# Substitutions in a minibinder against an N-acetyltransferase domain-containing protein

The target is an N-acetyltransferase domain-containing protein.

Target sequence: MPVDTHPIRILSQRLSIEPFCEQDAADSFPCITASLTRYMSWEPPASPEEYAQVWGQWLPAIADGSDIVFTVRELVNARFAGLVGLHHTGSETPELGIWIREDKHGLGFGGEAVRAIVQWAGQQVAAESFIYPVATQNRASRRIAEALGGVVIERRMAEKYDSVVYQIPGV

Starting binder sequence: MSADEIERLLRAFLSSRVNLRRIRIRVRRRSGRGFNVYIERNRDFDDDDVDRVMRAFRRFRRYYYRRYGLELVLFLRRRRRR

A model of the two together, with the target as the first chain:
Amino acid sequence: MPVDTHPIRILSQRLSIEPFCEQDAADSFPCITASLTRYMSWEPPASPEEYAQVWGQWLPAIADGSDIVFTVRELVNARFAGLVGLHHTGSETPELGIWIREDKHGLGFGGEAVRAIVQWAGQQVAAESFIYPVATQNRASRRIAEALGGVVIERRMAEKYDSVVYQIPGV
Amino acid sequence: MSADEIERLLRAFLSSRVNLRRIRIRVRRRSGRGFNVYIERNRDFDDDDVDRVMRAFRRFRRYYYRRYGLELVLFLRRRRRR
Repeated sequence: MPVDTHPIRILSQRLSIEPFCEQDAADSFPCITASLTRYMSWEPPASPEEYAQVWGQWLPAIADGSDIVFTVRELVNARFAGLVGLHHTGSETPELGIWIREDKHGLGFGGEAVRAIVQWAGQQVAAESFIYPVATQNRASRRIAEALGGVVIERRMAEKYDSVVYQIPGV
Repeated sequence: MSADEIERLLRAFLSSRVNLRRIRIRVRRRSGRGFNVYIERNRDFDDDDVDRVMRAFRRFRRYYYRRYGLELVLFLRRRRRR
């Protein structure tokens, strides 16, 4: 069995968070829809093959630790819940990104996952803070950043959506 | 159209709306018709000024998209302390 990262396993009250591996593709692909990606910088892959070209690039970055895409699963049933990205891990300000599958919104999984990643990363990388870009209209994600002490340091205006960039202090 | 021309036009457009001495504007080409617009503001540039820039830039961006197909993206940030 290939191990695509060393044994990173981040646990929260309800979630198991581990580096993305090839077996996660089948669970994540159907969750990436136009409605999910409305406030994200990418469009849904048209096919599993197109998606494979995307996650295939994640695997070497995960292996060297430079960018880590994590799979979020519920502890009780191992069901796929979403993905969290921690990008530019060697930077003083790594970048966070998250999505939770739409049928599991409103359960607090996003906040729980981000908090766990920030706590883990504060112990594992020499980050002073994290940046967390979020669509201006995505109130739930903004509340997550703010609950972690984040402040807006930048505003962006682009064709698909406007966004704010939070700086979240390291732990 | 060049990054310098867009910067000059944006300065002219903003001059009646905000105090240009409190901001620094730079425009850099991202791709063929794509440009990144960086505006750095000092601490005296308050939230109302930020809202004015955001509204003004939306009008500026719409006009130049319709007229020239320009794809302008704004990055409005605070000047770094150190």

Every structure and outcome below is a computational prediction, and none is an experimental measurement.

## 1. Leucine 74 to valine

The leucine 74 to valine mutant is set against the starting design, and its predicted binding is far inferior. Leu74, in the binder's third strand, lies against target Met157 and shares a backbone hydrogen bond with it. With valine, the binder cannot be placed reliably on the target. Valine retains the backbone groups needed for that bond, which suggests that the shape of the leucine side chain matters. Leu74 stays.

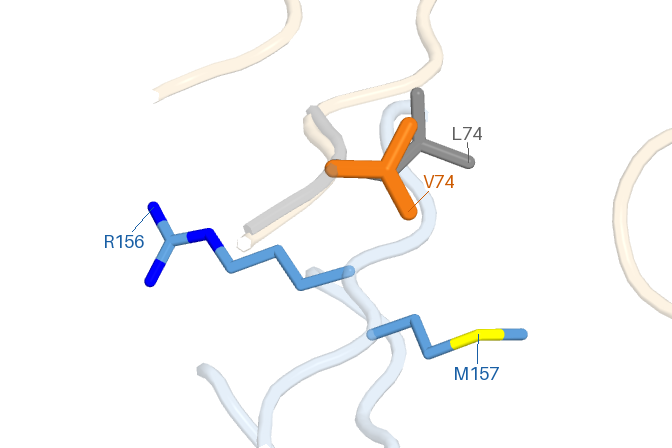
Leucine 74 to valine beside target Arg156 and Met157, with the old side chain gray, the new one orange and target residues blue. Dashes in these pictures mark polar contacts in a single prediction; some don't hold up in repeat predictions, and the text doesn't count them.

## 2. Alanine 12 to glutamate

Alanine 12 to glutamate strengthens predicted binding to the target. Neither residue makes lasting contact with the target from this position in the binder's first helix, so the contacts do not explain the gain. An added negative charge might help stabilize this arginine-rich binder. Glu12 is carried forward.

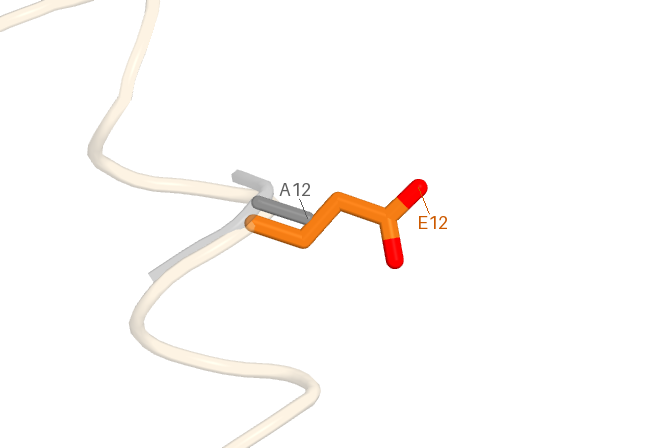
Alanine 12 to glutamate, with no target residue near enough to be drawn.

## 3. Glutamate 71 to arginine

With glutamate 71 changed to arginine, the binder is predicted to perform like the best design so far. Glu71, in the third strand, has no persistent partner on the target, whereas arginine reaches Glu159 in a target loop. Binder Arg61 also gains a hydrogen bond to the backbone of target Ala158. Although a positive side chain suits an acidic neighbor, these additions bring no clear benefit, and Glu71 stays.

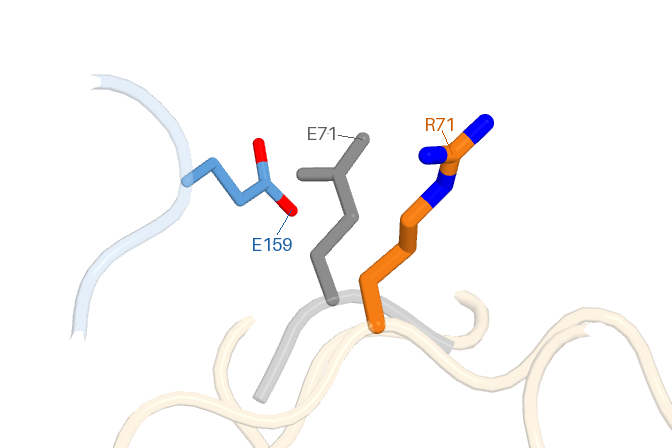
Glutamate 71 to arginine beside target Glu159.

## 4. Arginine 41 to tyrosine

The model indicates that arginine 41 to tyrosine strengthens the interface. The position lies in the binder's second strand, and neither side chain engages the target consistently. Tyrosine is well suited to β-strands and removes a positive charge, so an indirect effect through the binder's fold is plausible. Tyr41 is kept alongside Glu12.

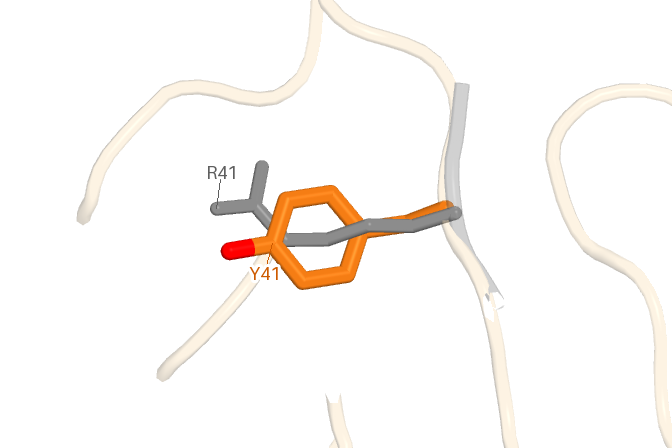
Arginine 41 to tyrosine, with no target residue close enough to appear.

## 5. Arginine 77 to asparagine

With asparagine in place of arginine 77, predicted binding falls. In the best design so far, Arg77 of the third strand rests against target Glu154. Asparagine keeps that contact and adds a hydrogen bond to the same residue. The loss suggests that a long, positive side chain complements this glutamate better than a short, neutral one, even one that forms a hydrogen bond. Arg77 is retained.

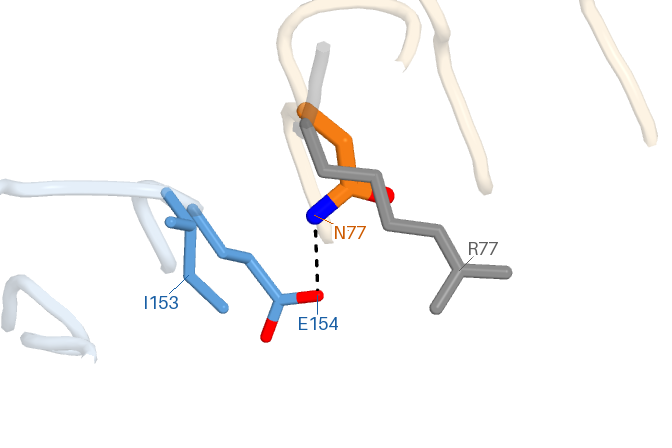
Arginine 77 to asparagine near target Ile153 and Glu154.

## 6. Glutamate 71 to arginine, with Tyr41 present

Upon substitution of glutamate 71 to arginine, now in the binder carrying Tyr41, the complex is predicted to form about as readily as before. Glu71 again has no regular target contact, while arginine touches target Glu159 and this time forms a salt bridge with it. A charge pair at an exposed site may only repay the cost of displacing water and fixing a flexible side chain. The substitution is not adopted.

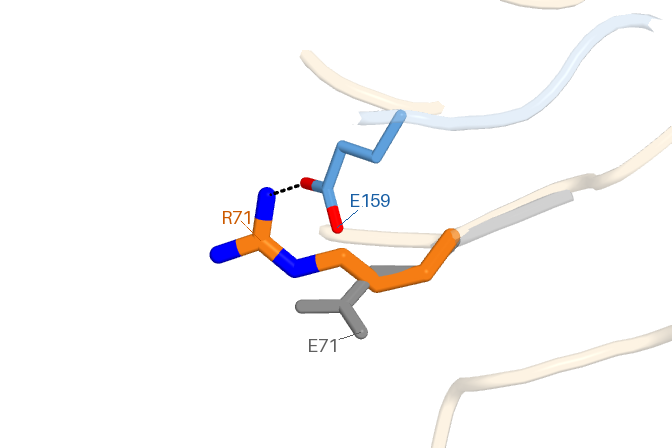
Glutamate 71 to arginine, shown with target Glu159.

## 7. Phenylalanine 75 to leucine

The phenylalanine 75 to leucine mutant is compared with the best design so far, and its predicted binding is essentially indistinguishable. Phe75, in the third strand, lies across target Glu154 and Arg156. The smaller leucine touches only Glu154, while binder Arg61 gains its hydrogen bond to the target's Ala158 backbone. The aromatic ring thus appears dispensable when another hydrophobic group replaces it. Phe75 remains.

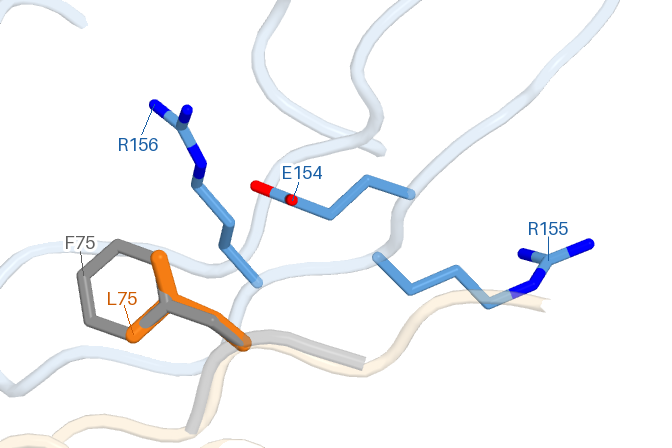
Phenylalanine 75 to leucine beside target Glu154, Arg155 and Arg156.

## 8. Leucine 76 to valine

Leucine 76 to valine leaves predicted binding about unchanged. Both residues form a backbone hydrogen bond from the binder's third strand to target Arg155, and in the mutant binder Asp51 also forms a salt bridge with that arginine. Position 76 seems to contribute mainly through its backbone, which would explain why a shorter side chain is tolerated. Leu76 is kept.

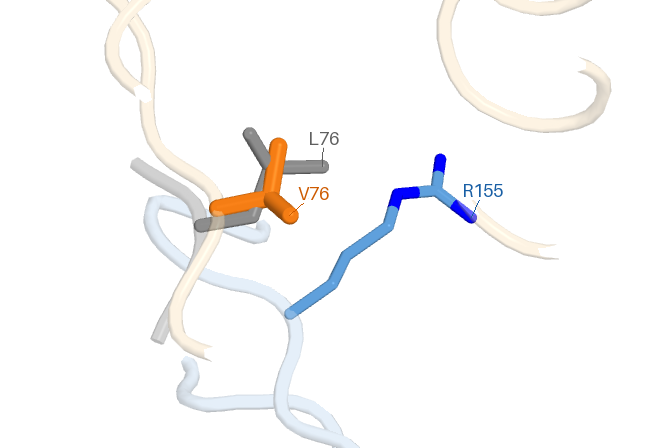
Leucine 76 to valine next to target Arg155.

## 9. Arginine 58 to valine

With arginine 58 changed to valine, the binder is predicted to underperform the best design so far. From the binder's second helix, Arg58 lies along target Met157 and forms a salt bridge with target Asp162. Valine only grazes the methionine and cannot pair with the aspartate. Arginine probably serves both through its hydrocarbon stem and charged tip, although this mutant does not separate the two roles. Arg58 stays.

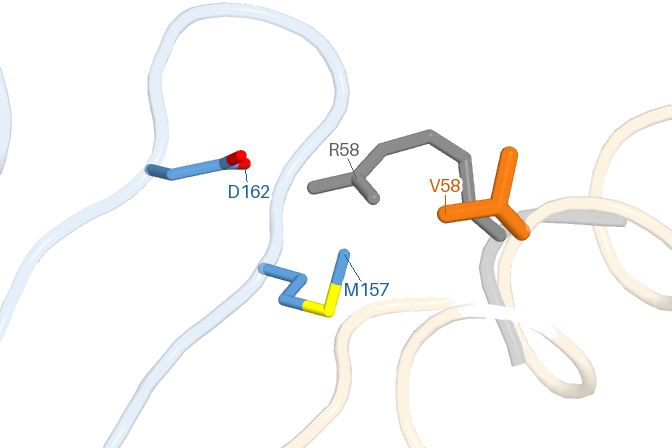
Arginine 58 to valine with target Met157 and Asp162.

## 10. Phenylalanine 13 to leucine

According to the model, phenylalanine 13 to leucine leaves the interface about as strong as before. Neither residue maintains contact with the target from the binder's first helix. Leucine is hydrophobic and favors helices, so it may fill the same structural role. Phe13 is retained.

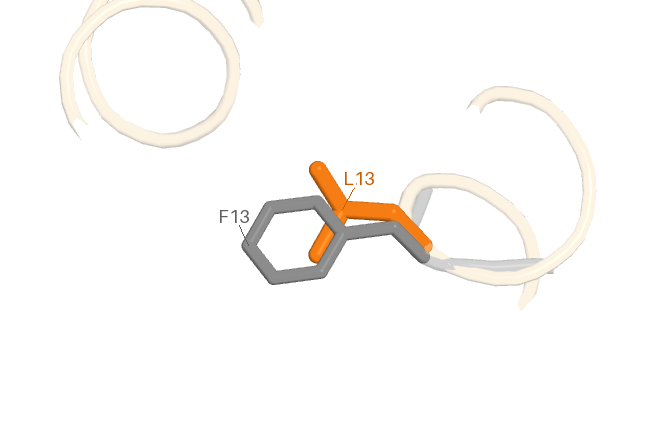
Phenylalanine 13 to leucine, with no target residue within drawing range.

## 11. Leucine 74 to isoleucine

With isoleucine in place of leucine 74, predicted binding falls sharply. In the best design so far, the consistent contact of Leu74 is its backbone hydrogen bond to target Met157. Isoleucine preserves the bond and also lies against the methionine, so the contacts do not account for the loss. Like valine, isoleucine branches at the β-carbon, and bulk so near the backbone may fit poorly here. Leu74 is kept.

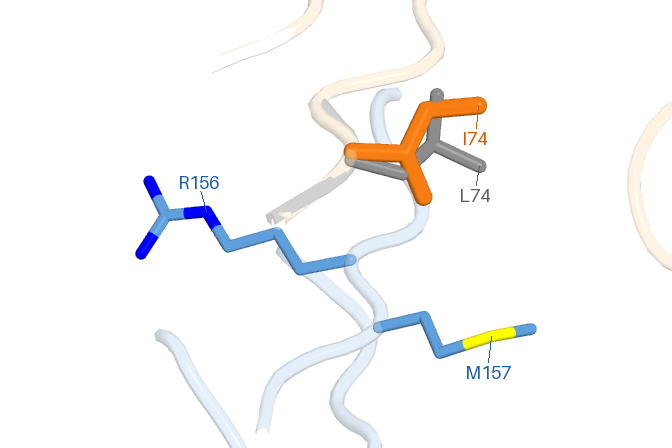
Leucine 74 to isoleucine beside target Arg156 and Met157.

## 12. Leucine 74 to proline

Upon substitution of leucine 74 to proline, the complex is predicted to form far less readily. Leucine hydrogen-bonds to the backbone of target Met157, whereas the proline mutant yields no dependable bound arrangement. Proline lacks an amide hydrogen and restricts the backbone, so it probably disrupts strand pairing as well as removing the leucine side chain. The substitution is discarded.

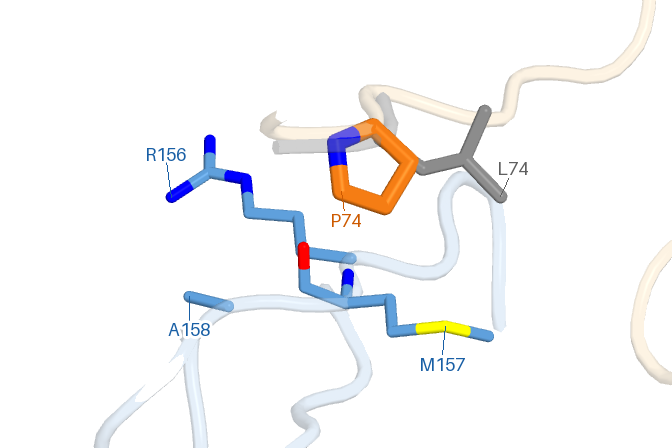
Leucine 74 to proline, overlaid on the earlier design's pose, with target Arg156, Met157 and Ala158.

## 13. Valine 73 to tryptophan

The valine 73 to tryptophan mutant is set against the best design so far, and its predicted binding is comparable. Val73, in the third strand, touches Ala158 in the target loop. Tryptophan has the same partner, and binder Arg61 again picks up its hydrogen bond to that alanine's backbone. The position evidently has room for a large side chain, but bulk alone seems to add little. Val73 is carried forward.

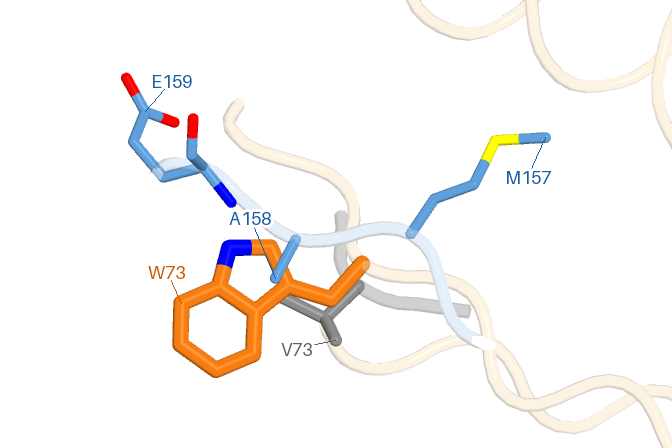
Valine 73 to tryptophan near target Met157, Ala158 and Glu159.

## 14. Phenylalanine 57 to isoleucine

Phenylalanine 57 to isoleucine has little effect on predicted binding. Both side chains reach target Met157 from the binder's second helix. The flexible, nonpolar methionine can presumably adapt to either an aromatic or an aliphatic neighbor at this position. Phe57 stays.

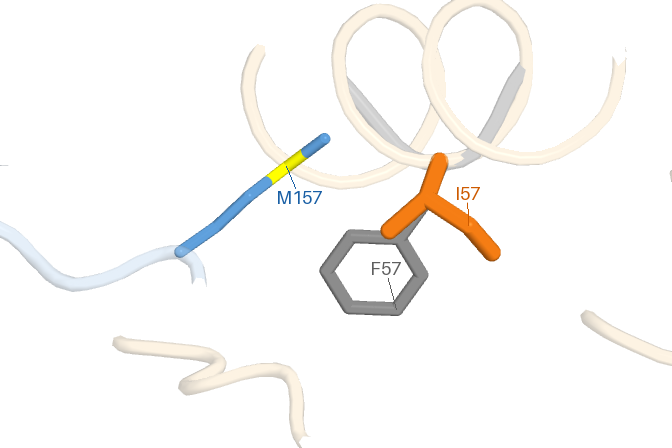
Phenylalanine 57 to isoleucine against target Met157.

## 15. Valine 73 to arginine

With valine 73 changed to arginine, the binder is predicted to outperform the best design so far. Valine touches only target Ala158. Arginine keeps that contact and extends to target Glu159, forming a salt bridge. Binder Arg30, in a loop, also pairs with Glu159, and Arg61 gains its hydrogen bond to the Ala158 backbone.

The Arg61 bond also appears in mutants that bring no gain, and tryptophan at position 73 does not help. The charge pairing around Glu159 is therefore the likelier cause. Arg73 joins Glu12 and Tyr41.

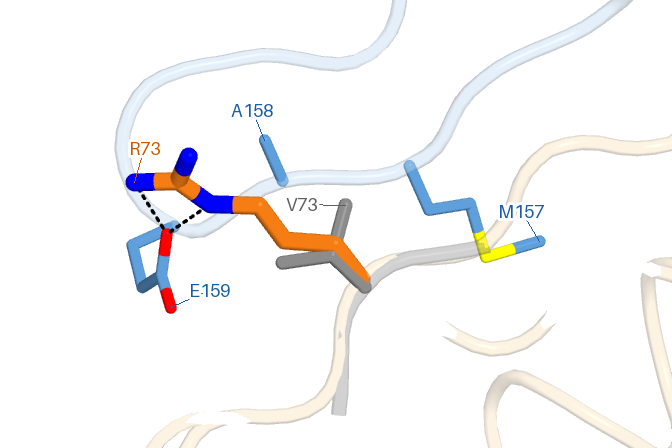
Valine 73 to arginine with target Met157, Ala158 and Glu159.

## 16. Glutamate 71 to aspartate

The model indicates that glutamate 71 to aspartate weakens the interface. In the best design so far, Glu71 sits near the like-charged target Glu159. The shorter aspartate no longer makes that approach, but binder Arg30 and Arg73 both lose their salt bridges to Glu159, and Arg73 ceases to lie against it. Aspartate is less suited to strands than glutamate or arginine and may unsettle the local geometry, outweighing any relief of repulsion. Glu71 is retained.

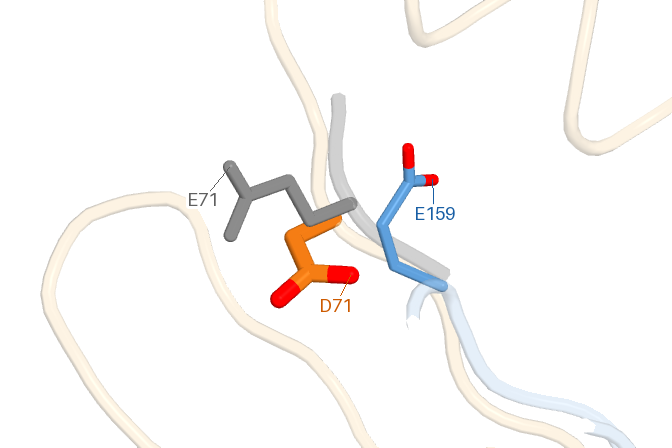
Glutamate 71 to aspartate near target Glu159.

## 17. Leucine 74 to phenylalanine

With phenylalanine in place of leucine 74, predicted binding falls. Both residues lie against target Met157 and hydrogen-bond to its backbone, so the contacts leave the difference unexplained. The loss is smaller than with valine, isoleucine or proline. This is consistent with a site that disfavors bulk near the backbone and accommodates a larger ring only imperfectly. Leu74 stays.

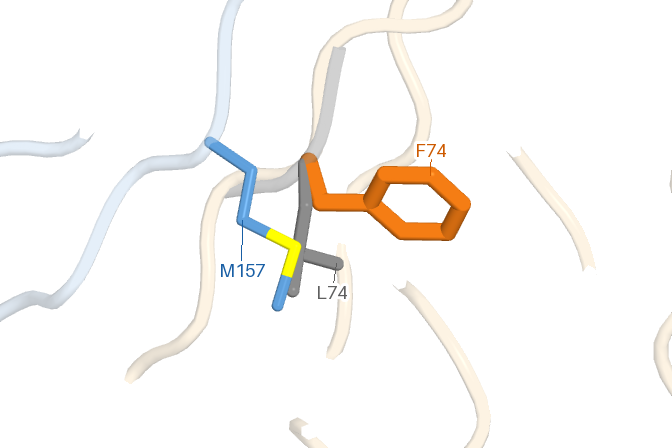
Leucine 74 to phenylalanine beside target Met157.

## The best design and what the target favors

The best design overall combines alanine 12 to glutamate, arginine 41 to tyrosine and valine 73 to arginine. Its predicted binding is far better than that of the starting design, and its interface is modelled with confidence.

Final binder sequence: MSADEIERLLREFLSSRVNLRRIRIRVRRRSGRGFNVYIEYNRDFDDDDVDRVMRAFRRFRRYYYRRYGLELRLFLRRRRRR

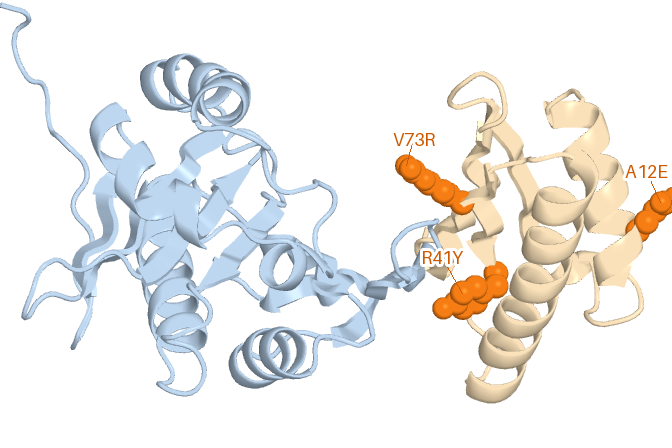
The whole final complex, with the target pale blue, the binder pale orange and the side chains that differ from the start as orange spheres.

The predictions favor a binder strand paired with the target's Glu154 to Met157 segment, through backbone hydrogen bonds from binder Leu74 to Met157 and from Leu76 to Arg155. Position 74 is the most demanding of those tested, with leucine preferred to every alternative. The binder's second helix covers the same segment, with Val50 and Met54 against target Arg155, and Met54, Phe57 and Arg58 around target Met157. Positions 57, 75 and 76 each tolerate the smaller hydrophobic residue tried.

Around this center, the predictions favor long, positive side chains facing the target's acidic residues: binder Arg77 at Glu154, Arg58 at Asp162, and Arg73, supported by Arg30, at Glu159. Placement matters, since arginine at position 71 reaches Glu159 without benefit. Away from the interface, Glu12 and Tyr41 are favored for reasons the contacts do not reveal.

The substitutions to avoid, on these predictions, are β-branched residues, proline and, less severely, phenylalanine at position 74, short neutral replacements for Arg58 or Arg77, and aspartate at position 71.